The target is a DUF1722 domain-containing protein from Limosilactobacillus, possibly just one domain of it. Its site is a largely helical surface, with a hydrophobic middle and polar, charged edges.

Target sequence: MRSWNSTHGKLRITKMSEKKVCLGEAIYEELQHNDYLEKLSVILDNQYFNCLNGEPFSLTRKQISHLLRFADLLSKSFNKQGSINQKVRAREIMDKMLKLYPTRPDIRYVANSVYKHAGYNKRLEVFVDED

The starting design is an 80-residue minibinder: PSIEELFEEIADDLLELADSIIEALDVFNEAAKKGGWFSKEEKEELKEVRADVKETKAEILKKLKEVEELKEEEEEEESS

The predicted pose of the binder on its target:
Amino acid sequence: MRSWNSTHGKLRITKMSEKKVCLGEAIYEELQHNDYLEKLSVILDNQYFNCLNGEPFSLTRKQISHLLRFADLLSKSFNKQGSINQKVRAREIMDKMLKLYPTRPDIRYVANSVYKHAGYNKRLEVFVDED
Amino acid sequence: PSIEELFEEIADDLLELADSIIEALDVFNEAAKKGGWFSKEEKEELKEVRADVKETKAEILKKLKEVEELKEEEEEEESS
């Protein structure tokens, strides 16, 4: 008998070489498709310049959704497929988003997906009414 | 560093960027409570968050350039 490795059940290691790209590459491709890094920079610069010019800040619901969609993608992706540390960070990001926007249906829906994948018996109500 | 390692570092940078975005949104929400005006402390916080976002974005872009360079090197090695 020749193999020390056969005692653990990890006999064949390989995922086939037709694996999907790594998680970072997949997320980068999504960001590049939507130009999110540039849009993020523009939104922050405009609000910072409003601040410097003595103008009040103003973000539309769509601009807020742009910023949150980035964190939402990360939270779902890393909670599902990340390293242990990445999963913890993804959970913390989701908790912070929920604290900032506790009644937004899109945020609560994503939080429920994250809780389900983490194995928690926790489900938030998702209200679709707008005021 | 391998292409895969660079994308793992990019993934970590993206998580840091998400934290910075949330910090910016927190500053914006506090200003909104006051009619959209920034306190002195919020102006300083926004300045710092903006600088952090720019720095992290620059790091991501640098690593993406390194990925491209490594892909070109791999193609040259295949044709040699």
């Amino acid at each position: 008998m020749r193999s020390w490795n056969s005692t653990h059940g990890k006999l064949r290691i390989t995922k086939m070489s037709e694996k999907k790209v790594c998680l970072g590459e997949a997320i980068y491709e999504e960001l590049q498709h939507n130009d999110y890094l540039e849009k993020l920079s523009v939104i922050l610069d405009n609000q910072y310049f409003n601040c410097l010019n003595g103008e009040p800040f103003s973000l539309t619901r769509k601009q807020i959704s742009h910023l949150l969609r980035f964190a939402d993608l990360l939270s779902k992706s890393f909670n599902k497929q990340g390293s242990i540390n990445q999963k913890v960070r993804a959970r913390e990001i989701m908790d912070k988003m929920l604290k900032l926007y506790p009644t937004r249906p899109d945020i609560r829906y994503v939080a429920n997906s994250v809780y389900k994948h983490a194995g928690y018996n926790k489900r938030l109500e998702v209200f679709v009414d707008e005021d | 560093p391998s292409i895969e390692e660079l994308f793992e570092e990019i993934a970590d940078d993206l998580l840091e960027l998400a934290d910075s975005i949330i910090e910016a949104l927190d500053v914006f929400n506090e200003a909104a409570k006051k009619g959209g005006w920034f306190s002195k402390e919020e102006k300083e916080e926004l300045k710092e968050v903006r600088a952090d976002v720019k720095e992290t974005k620059a790091e991501i872009l640098k690593k993406l350039k390194e990925v491209e360079e490594l892909k070109e090197e791999e193609e040259e090695e295949e044709s040699s």

The binder's first helix lies along target residues including Ile27, Leu40, Leu67, Phe70 and Ile93. Its loop meets target Phe57, and its second helix runs past target Tyr48 and Leu37. Every structure and outcome here is a prediction, with no binding measurements behind it. Each step makes replacements in the running best, initially the starting design, and is compared with it.

What does L14R/A32Y/K47M/L64Y do to the starting design?

It underperforms in silico. Binder Leu14 sits among target Ile27, Leu31, Phe70 and Leu74. Arginine gains a salt bridge to target Asp35 but gives up Ile27 and Leu74, plausibly a poor trade in so oily a patch. Binder Tyr32 only grazes target Phe57, while Met47 and Tyr64 keep their predecessors' partners.

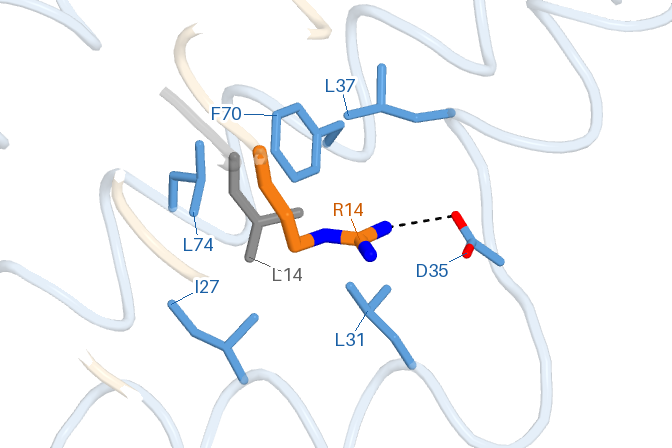
L14R near target Ile27, Asp35 and Leu74, with the old side chain gray, the new one orange and target residues blue. The close-ups each come from a single predicted structure, whose polar contacts are dashed; the text counts only contacts that most of the models share.

How does L14T/I22L/D26F/F28M fare?

It is predicted to diminish binding, and the pose shifts. Binder Thr14 loses target Leu31 and Leu74, and Leu22 loses target Met97. Met28 exchanges target Leu44 and Leu59 for Tyr48 and Cys51, and the loop's backbone hydrogen bond to target Phe57 disappears. Binder Phe26 adds target Lys99, apparently too little compensation.

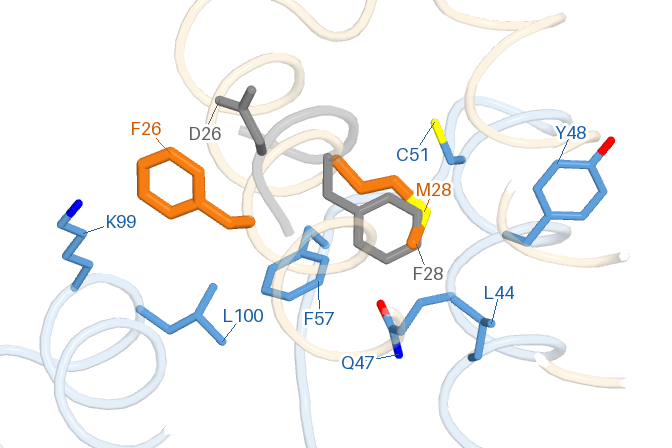
F28M and D26F near target Leu44, Phe57 and Leu100, with the old binder laid onto the new pose.

What about F7Y/I21V/G35V/G36A?

The variant underperforms badly in silico, with no reliable placement on the target. Valine shortens binder Ile21, which reaches target Leu40, Leu67 and Phe70. The loop also loses two glycines, which allow backbone shapes other residues resist, and one of them, Gly36, bonds to target Phe57. Any of these, or the new hydroxyl at binder position 7, could contribute.

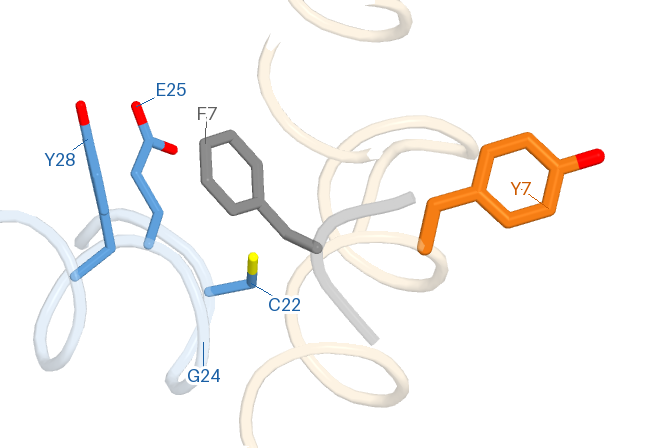
F7Y beside target Cys22, Gly24, Glu25 and Tyr28, with the variant laid onto the earlier design's pose.

How does F38M/R50A compare?

Predicted binding diminishes. In the binder's loop, Met38 still touches target Cys51 and Phe57. On the second helix, alanine removes Arg50's salt bridge to target Asp45 and its contact with Tyr48. That is the more visible loss, though giving up the ring at position 38 may matter too.

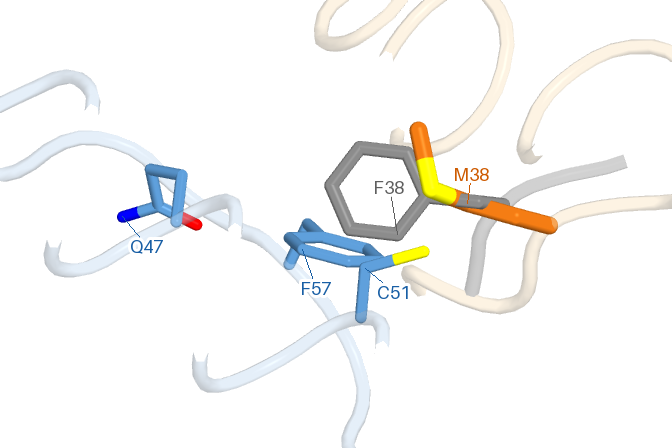
F38M beside target Gln47, Cys51 and Phe57.

What follows from D12A/L17V/A18V/F28V?

Binding is predicted to diminish sharply, and no trustworthy pose emerges. Binder Asp12 has little contact to lose, but Leu17, Ala18 and Phe28 all face hydrophobic target surface. Valine may be too short at 17 and 28, and too bulky at 18, where alanine fits against target Ala71 and Ile93. It also favors helices less than leucine or alanine does.

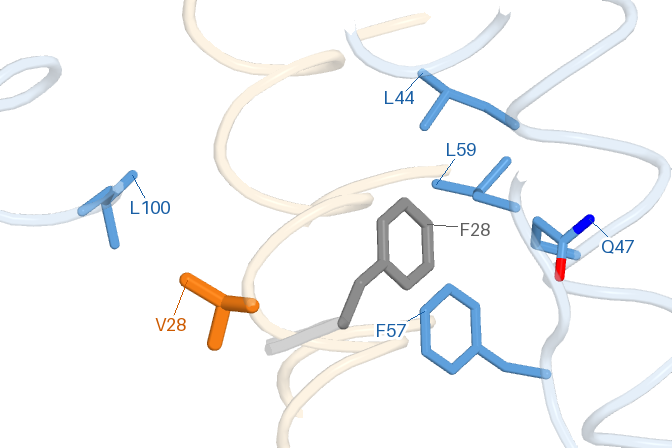
F28V near target Leu44, Gln47, Phe57 and Leu59, with the variant laid onto the earlier design's pose.

And A11V/E16A/L25W/A32L?

This step also underperforms heavily in silico, leaving the binder's position uncertain. It enlarges binder side chains facing target Phe78, Leu67 and Phe57, and removes binder Glu16's salt bridge to target Arg89. Crowding is a reasonable guess, but without a dependable pose it remains one.

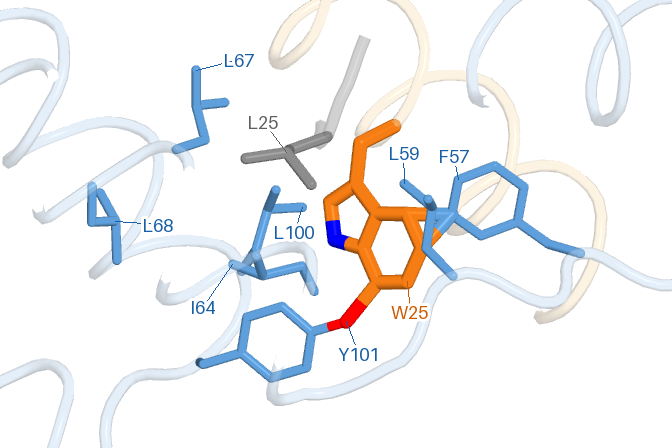
L25W among target Leu59, Leu67, Leu68 and Tyr101.

Does N29R/L61R make a difference?

Predicted binding is about unchanged, so the starting design stays. Binder Asn29 hydrogen-bonds to target Tyr101; arginine bonds to the backbone of Leu100 instead and rests against both residues, seemingly an even exchange. Binder Arg61 only brushes target Glu38, where leucine had no lasting contact.

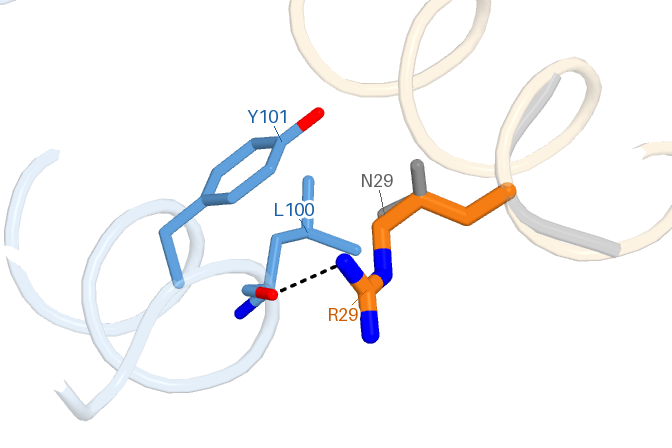
N29R beside target Leu100 and Tyr101.

What happens with F7Y/E8D?

It strongly outperforms the starting design in silico and becomes the running best. Binder Tyr7 keeps phenylalanine's partners, target Cys22, Gly24, Glu25 and Tyr28, while the shorter Asp8 loses the hydrogen bond to target Gln86 in this model. These contacts do not explain the gain. The helix may settle differently: binder Ile10 gains target Ile27 and Leu15 gains Leu74 and Ala90, although Leu14 and Leu17 each lose a partner. Tyr7 is evidently tolerated, which points to the other replacements in its earlier appearance.

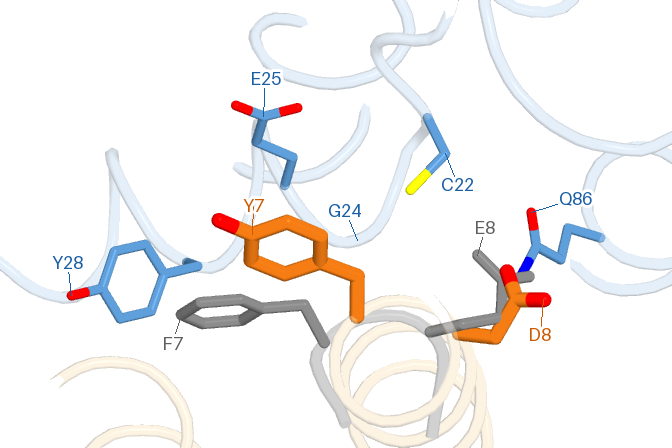
F7Y and E8D near target Gly24, Glu25, Tyr28 and Gln86.

With those carried forward, how does L25W/G36L/F38I/K43I do?

It is predicted to diminish binding greatly. Binder Trp25 reaches target Leu59 and hydrogen-bonds to Tyr101, but loses Leu68. In the loop, Leu36 forfeits the backbone bond to target Phe57 and Ile38 loses that residue too, while Ile43 moves from target Cys51 to Leu52. A loosened loop could outweigh tryptophan's new contacts, or its bulk could itself be costly.

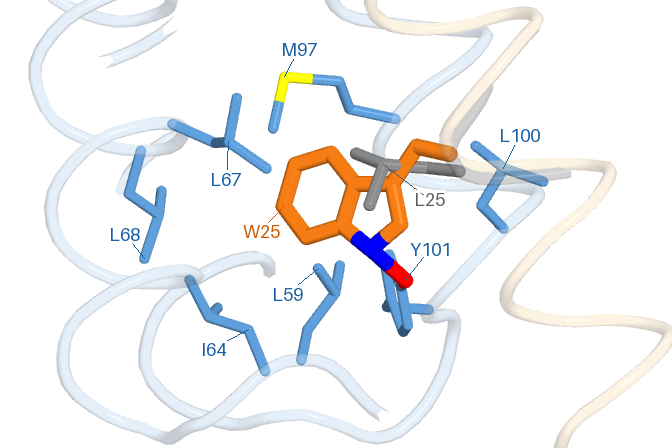
L25W near target Leu59, Leu67, Leu68 and Tyr101.

What is the effect of D19E/D26E?

The pair underperforms in silico despite keeping both charges. Binder Asp19 bridges target Arg89 and Lys96, whereas the longer glutamate holds only Arg89. Glu26 still touches target Leu100, but binder Leu15 and Ile22 lose target Ile93. Side-chain length appears to matter here as well as charge.

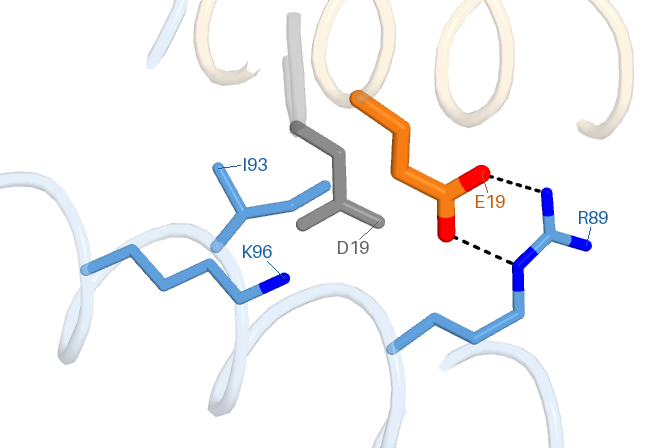
D19E beside target Arg89, Ile93 and Lys96.

Where does D12N/F38Y/E42Q/L64M lead?

It is predicted to boost binding and becomes the running best. Binder Asn12 hydrogen-bonds to target Gln86, which aspartate only skimmed. Tyr38 keeps the ring's contacts with target Cys51 and Phe57 and adds a hydrogen bond to Gln47. Met64 extends from target Tyr28 and Leu31 to Gln32, and position 42 stays off the interface. Adding interactions while preserving old ones probably helps, though no single replacement can be credited.

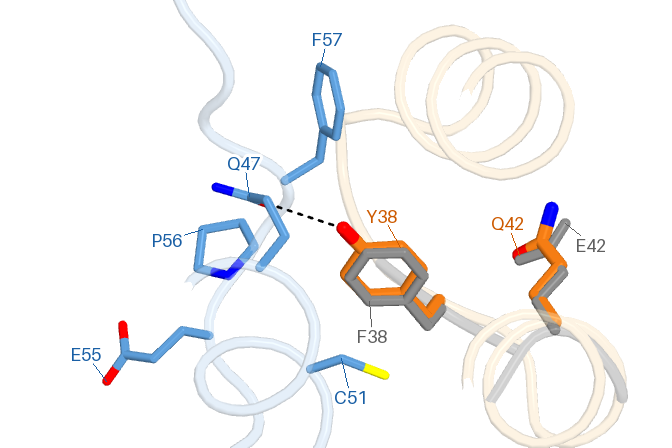
F38Y and E42Q with target Gln47, Cys51 and Phe57.

On that new base, what comes of L15E/F28I/G36V/K57H?

The variant underperforms in silico. Binder Glu15 hydrogen-bonds to target Asn79 but abandons leucine's hydrophobic partners Leu74, Ala90 and Ile93. Ile28 loses target Leu44 and Leu59 while reaching Leu100, and His57 lacks lysine's hydrogen bonds to target Ser41 and the Leu37 backbone. Binder Val36 retains the bond to target Phe57, so the cost more likely lies in the helices.

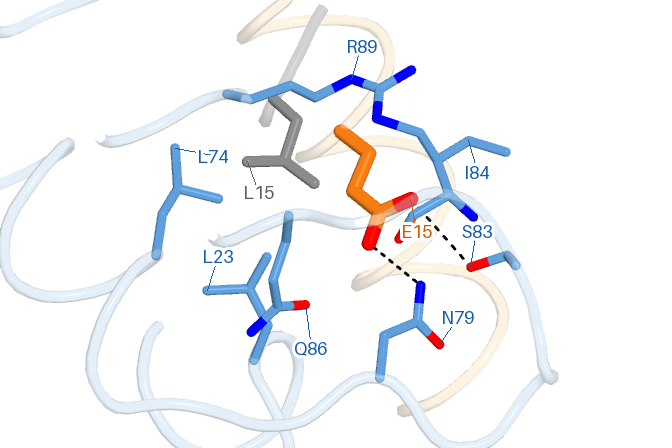
L15E near target Leu74, Asn79, Gln86 and Arg89.

How about N12D/L46K?

Predicted binding diminishes steeply. Binder Asp12 still hydrogen-bonds to target Gln86, and earlier running bests carried it, so suspicion falls on Lys46. Leucine there lies against target Tyr48 and Cys51; lysine keeps only Cys51, and the nearby loop loses its backbone bond to target Phe57. This spot seems to prefer an uncharged, oily side chain.

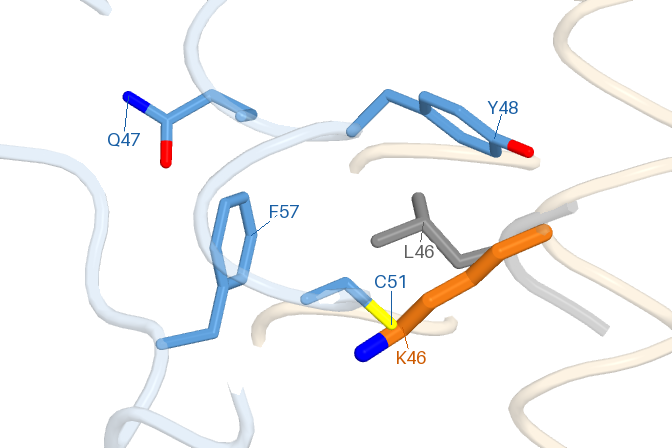
L46K near target Tyr48, Cys51 and Phe57.

What does N12S/L14I/K57H/M64L bring?

It underperforms by a wide margin in silico. Binder Ser12 loses the hydrogen bond to target Gln86, Ile14 loses target Leu74, and His57 again lacks lysine's hydrogen bonds. Leu64 keeps only target Tyr28. Modest losses along both helices probably add up.

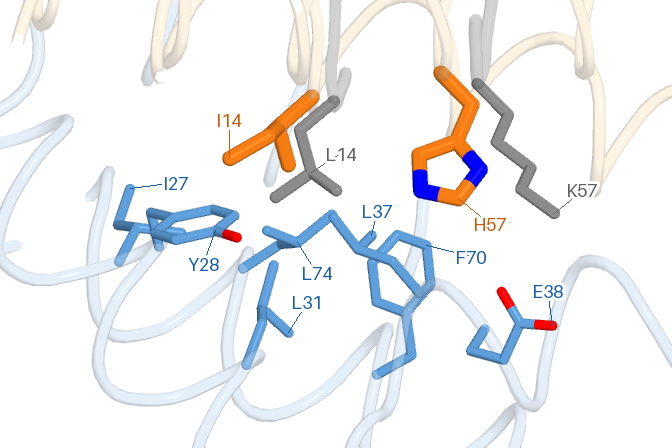
L14I and K57H near target Ile27, Leu37, Glu38 and Leu74.

How does the design respond to Y7I/L17I/L25T/D26E?

A large drop in binding is predicted. Without a ring, binder Ile7 retains only target Gly24. Ile17 makes scant contact with target Leu40, and the small, polar Thr25 leaves target Leu67 and Leu68 for Leu100, which Glu26 also touches. The first helix seems to lose its grip at several points.

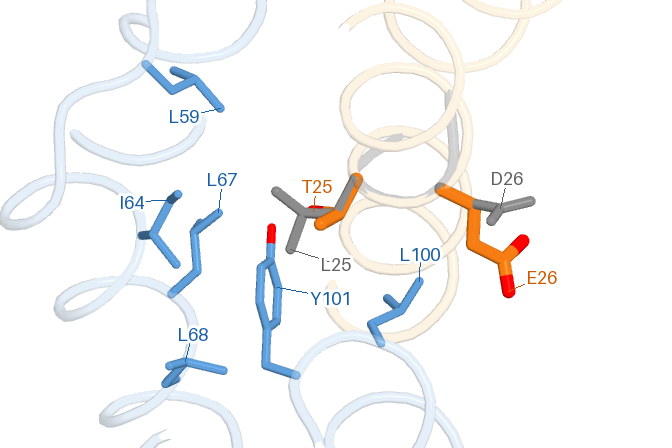
L25T and D26E near target Leu67, Leu68 and Leu100.

What about D19A/D26Y?

In silico, it underperforms markedly. Alanine at binder position 19 cannot form the salt bridges to target Arg89 and Lys96, and Tyr26 offers only closer contact with target Leu100. This fits the earlier glutamate result, but position 26 changes in both steps, so Asp19's role is an inference.

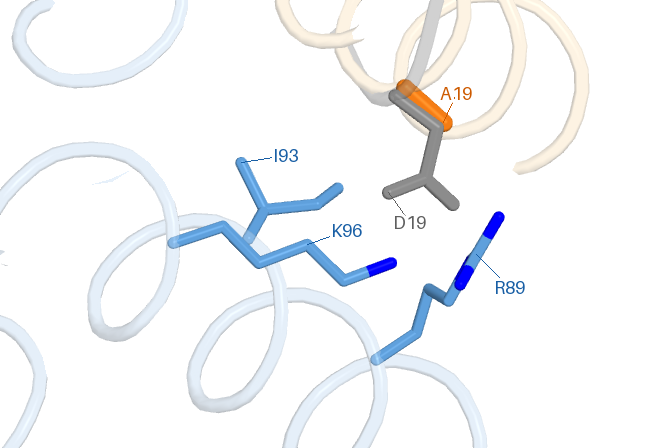
D19A beside target Arg89, Ile93 and Lys96.

How does D8Q/I22V/G36V/K43R turn out?

It is predicted to diminish binding substantially. Binder Gln8 hydrogen-bonds to target Gln86, as Asp8 does in the current running best. The smaller Val22, however, loses target Phe70 and Ile93 while gaining Met97. This time Val36 loses the bond to target Phe57, Arg43 hardly reaches target Cys51, and binder Tyr38 lets go of target Gln47. Both helix packing and the loop may be responsible.

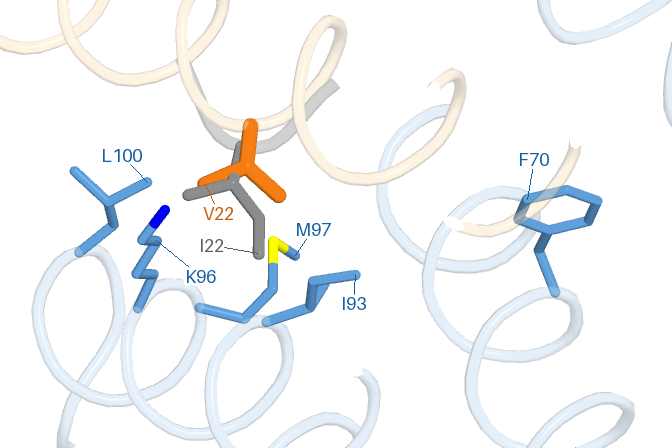
I22V near target Phe70, Ile93, Lys96 and Met97.

What is the outcome of I21Y/L46I?

The pair underperforms severely in silico. Binder Ile46 keeps leucine's partners, while Tyr21 trades target Phe70 for Leu44. Binder Leu17 loses target Leu40, Phe28 loses target Leu59, and the loop's backbone bond goes, suggesting that the large ring displaces its neighbors. Together with the earlier valine variant, this hints at a space that suits isoleucine's size.

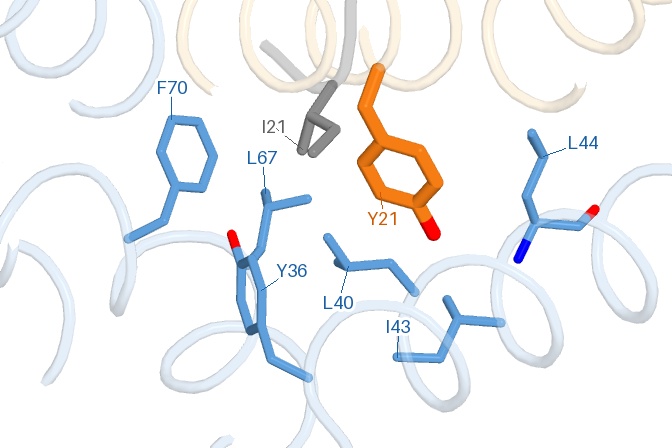
I21Y among target Leu40, Leu44, Leu67 and Phe70.

And what does L17N/K43F do?

Binding is predicted to diminish greatly, with no dependable pose. Asparagine puts a polar group where binder Leu17 meets target Leu40, and it is a poor helix former. Phenylalanine replaces binder Lys43 beside target Cys51. Either could be responsible, since every variant altering either position fares much worse.

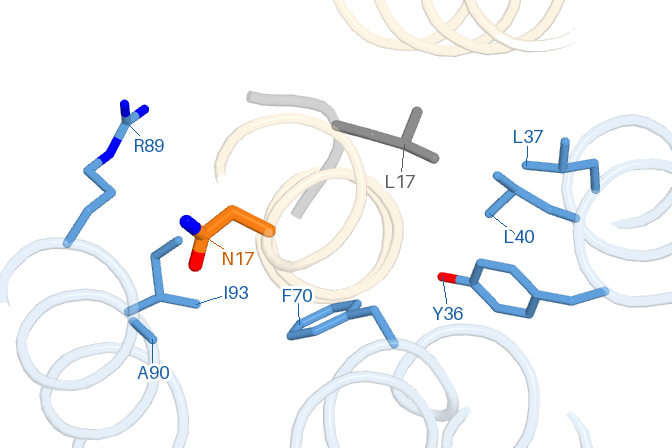
L17N near target Leu37, Leu40 and Phe70, with the variant laid onto the earlier design's pose.

The best design overall carries F7Y/E8D/D12N/F38Y/E42Q/L64M. It far outperforms the starting design in silico, and its interface is predicted with confidence.

Final sequence: PSIEELYDEIANDLLELADSIIEALDVFNEAAKKGGWYSKEQKEELKEVRADVKETKAEILKKMKEVEELKEEEEEEESS

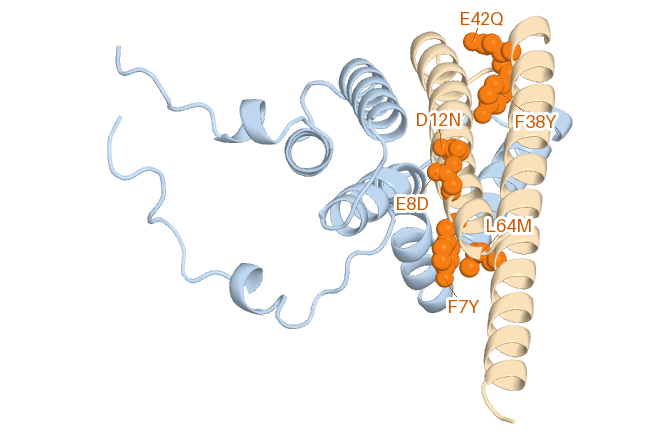
The final complex, with the target pale blue, the binder pale orange and side chains that differ from the start as orange spheres.

What, then, does this target want from a binder?

The predictions favor a closely fitted hydrophobic stripe on the binder's first helix: Leu14, Leu15, Leu17, Ala18, Ile21, Ile22, Leu25 and Phe28. These cover target Ile27, Leu40, Leu44, Leu67, Phe70, Leu74 and Ile93. Alongside them, the models favor a tyrosine ring at binder position 7 against target Tyr28, Asp8 and Asn12 near target Gln86, and acidic Glu16 and Asp19 facing target Arg89, with Asp19 also reaching Lys96.

In the loop, the favored arrangement has Gly36 bonding to the target Phe57 backbone and Tyr38 bonding to target Gln47. On the second helix, it has Leu46 against target Tyr48, Arg50 paired with target Asp45, Lys57 bonding to target Ser41 and Met64 against target Tyr28. Binder positions 29 and 61 appear more tolerant.

The predictions argue against placing charged or polar residues in the hydrophobic stripe, shrinking or enlarging its side chains, disturbing the loop, and removing salt bridges. Because replacements always come in groups, these preferences are firmer as a pattern than at any single position.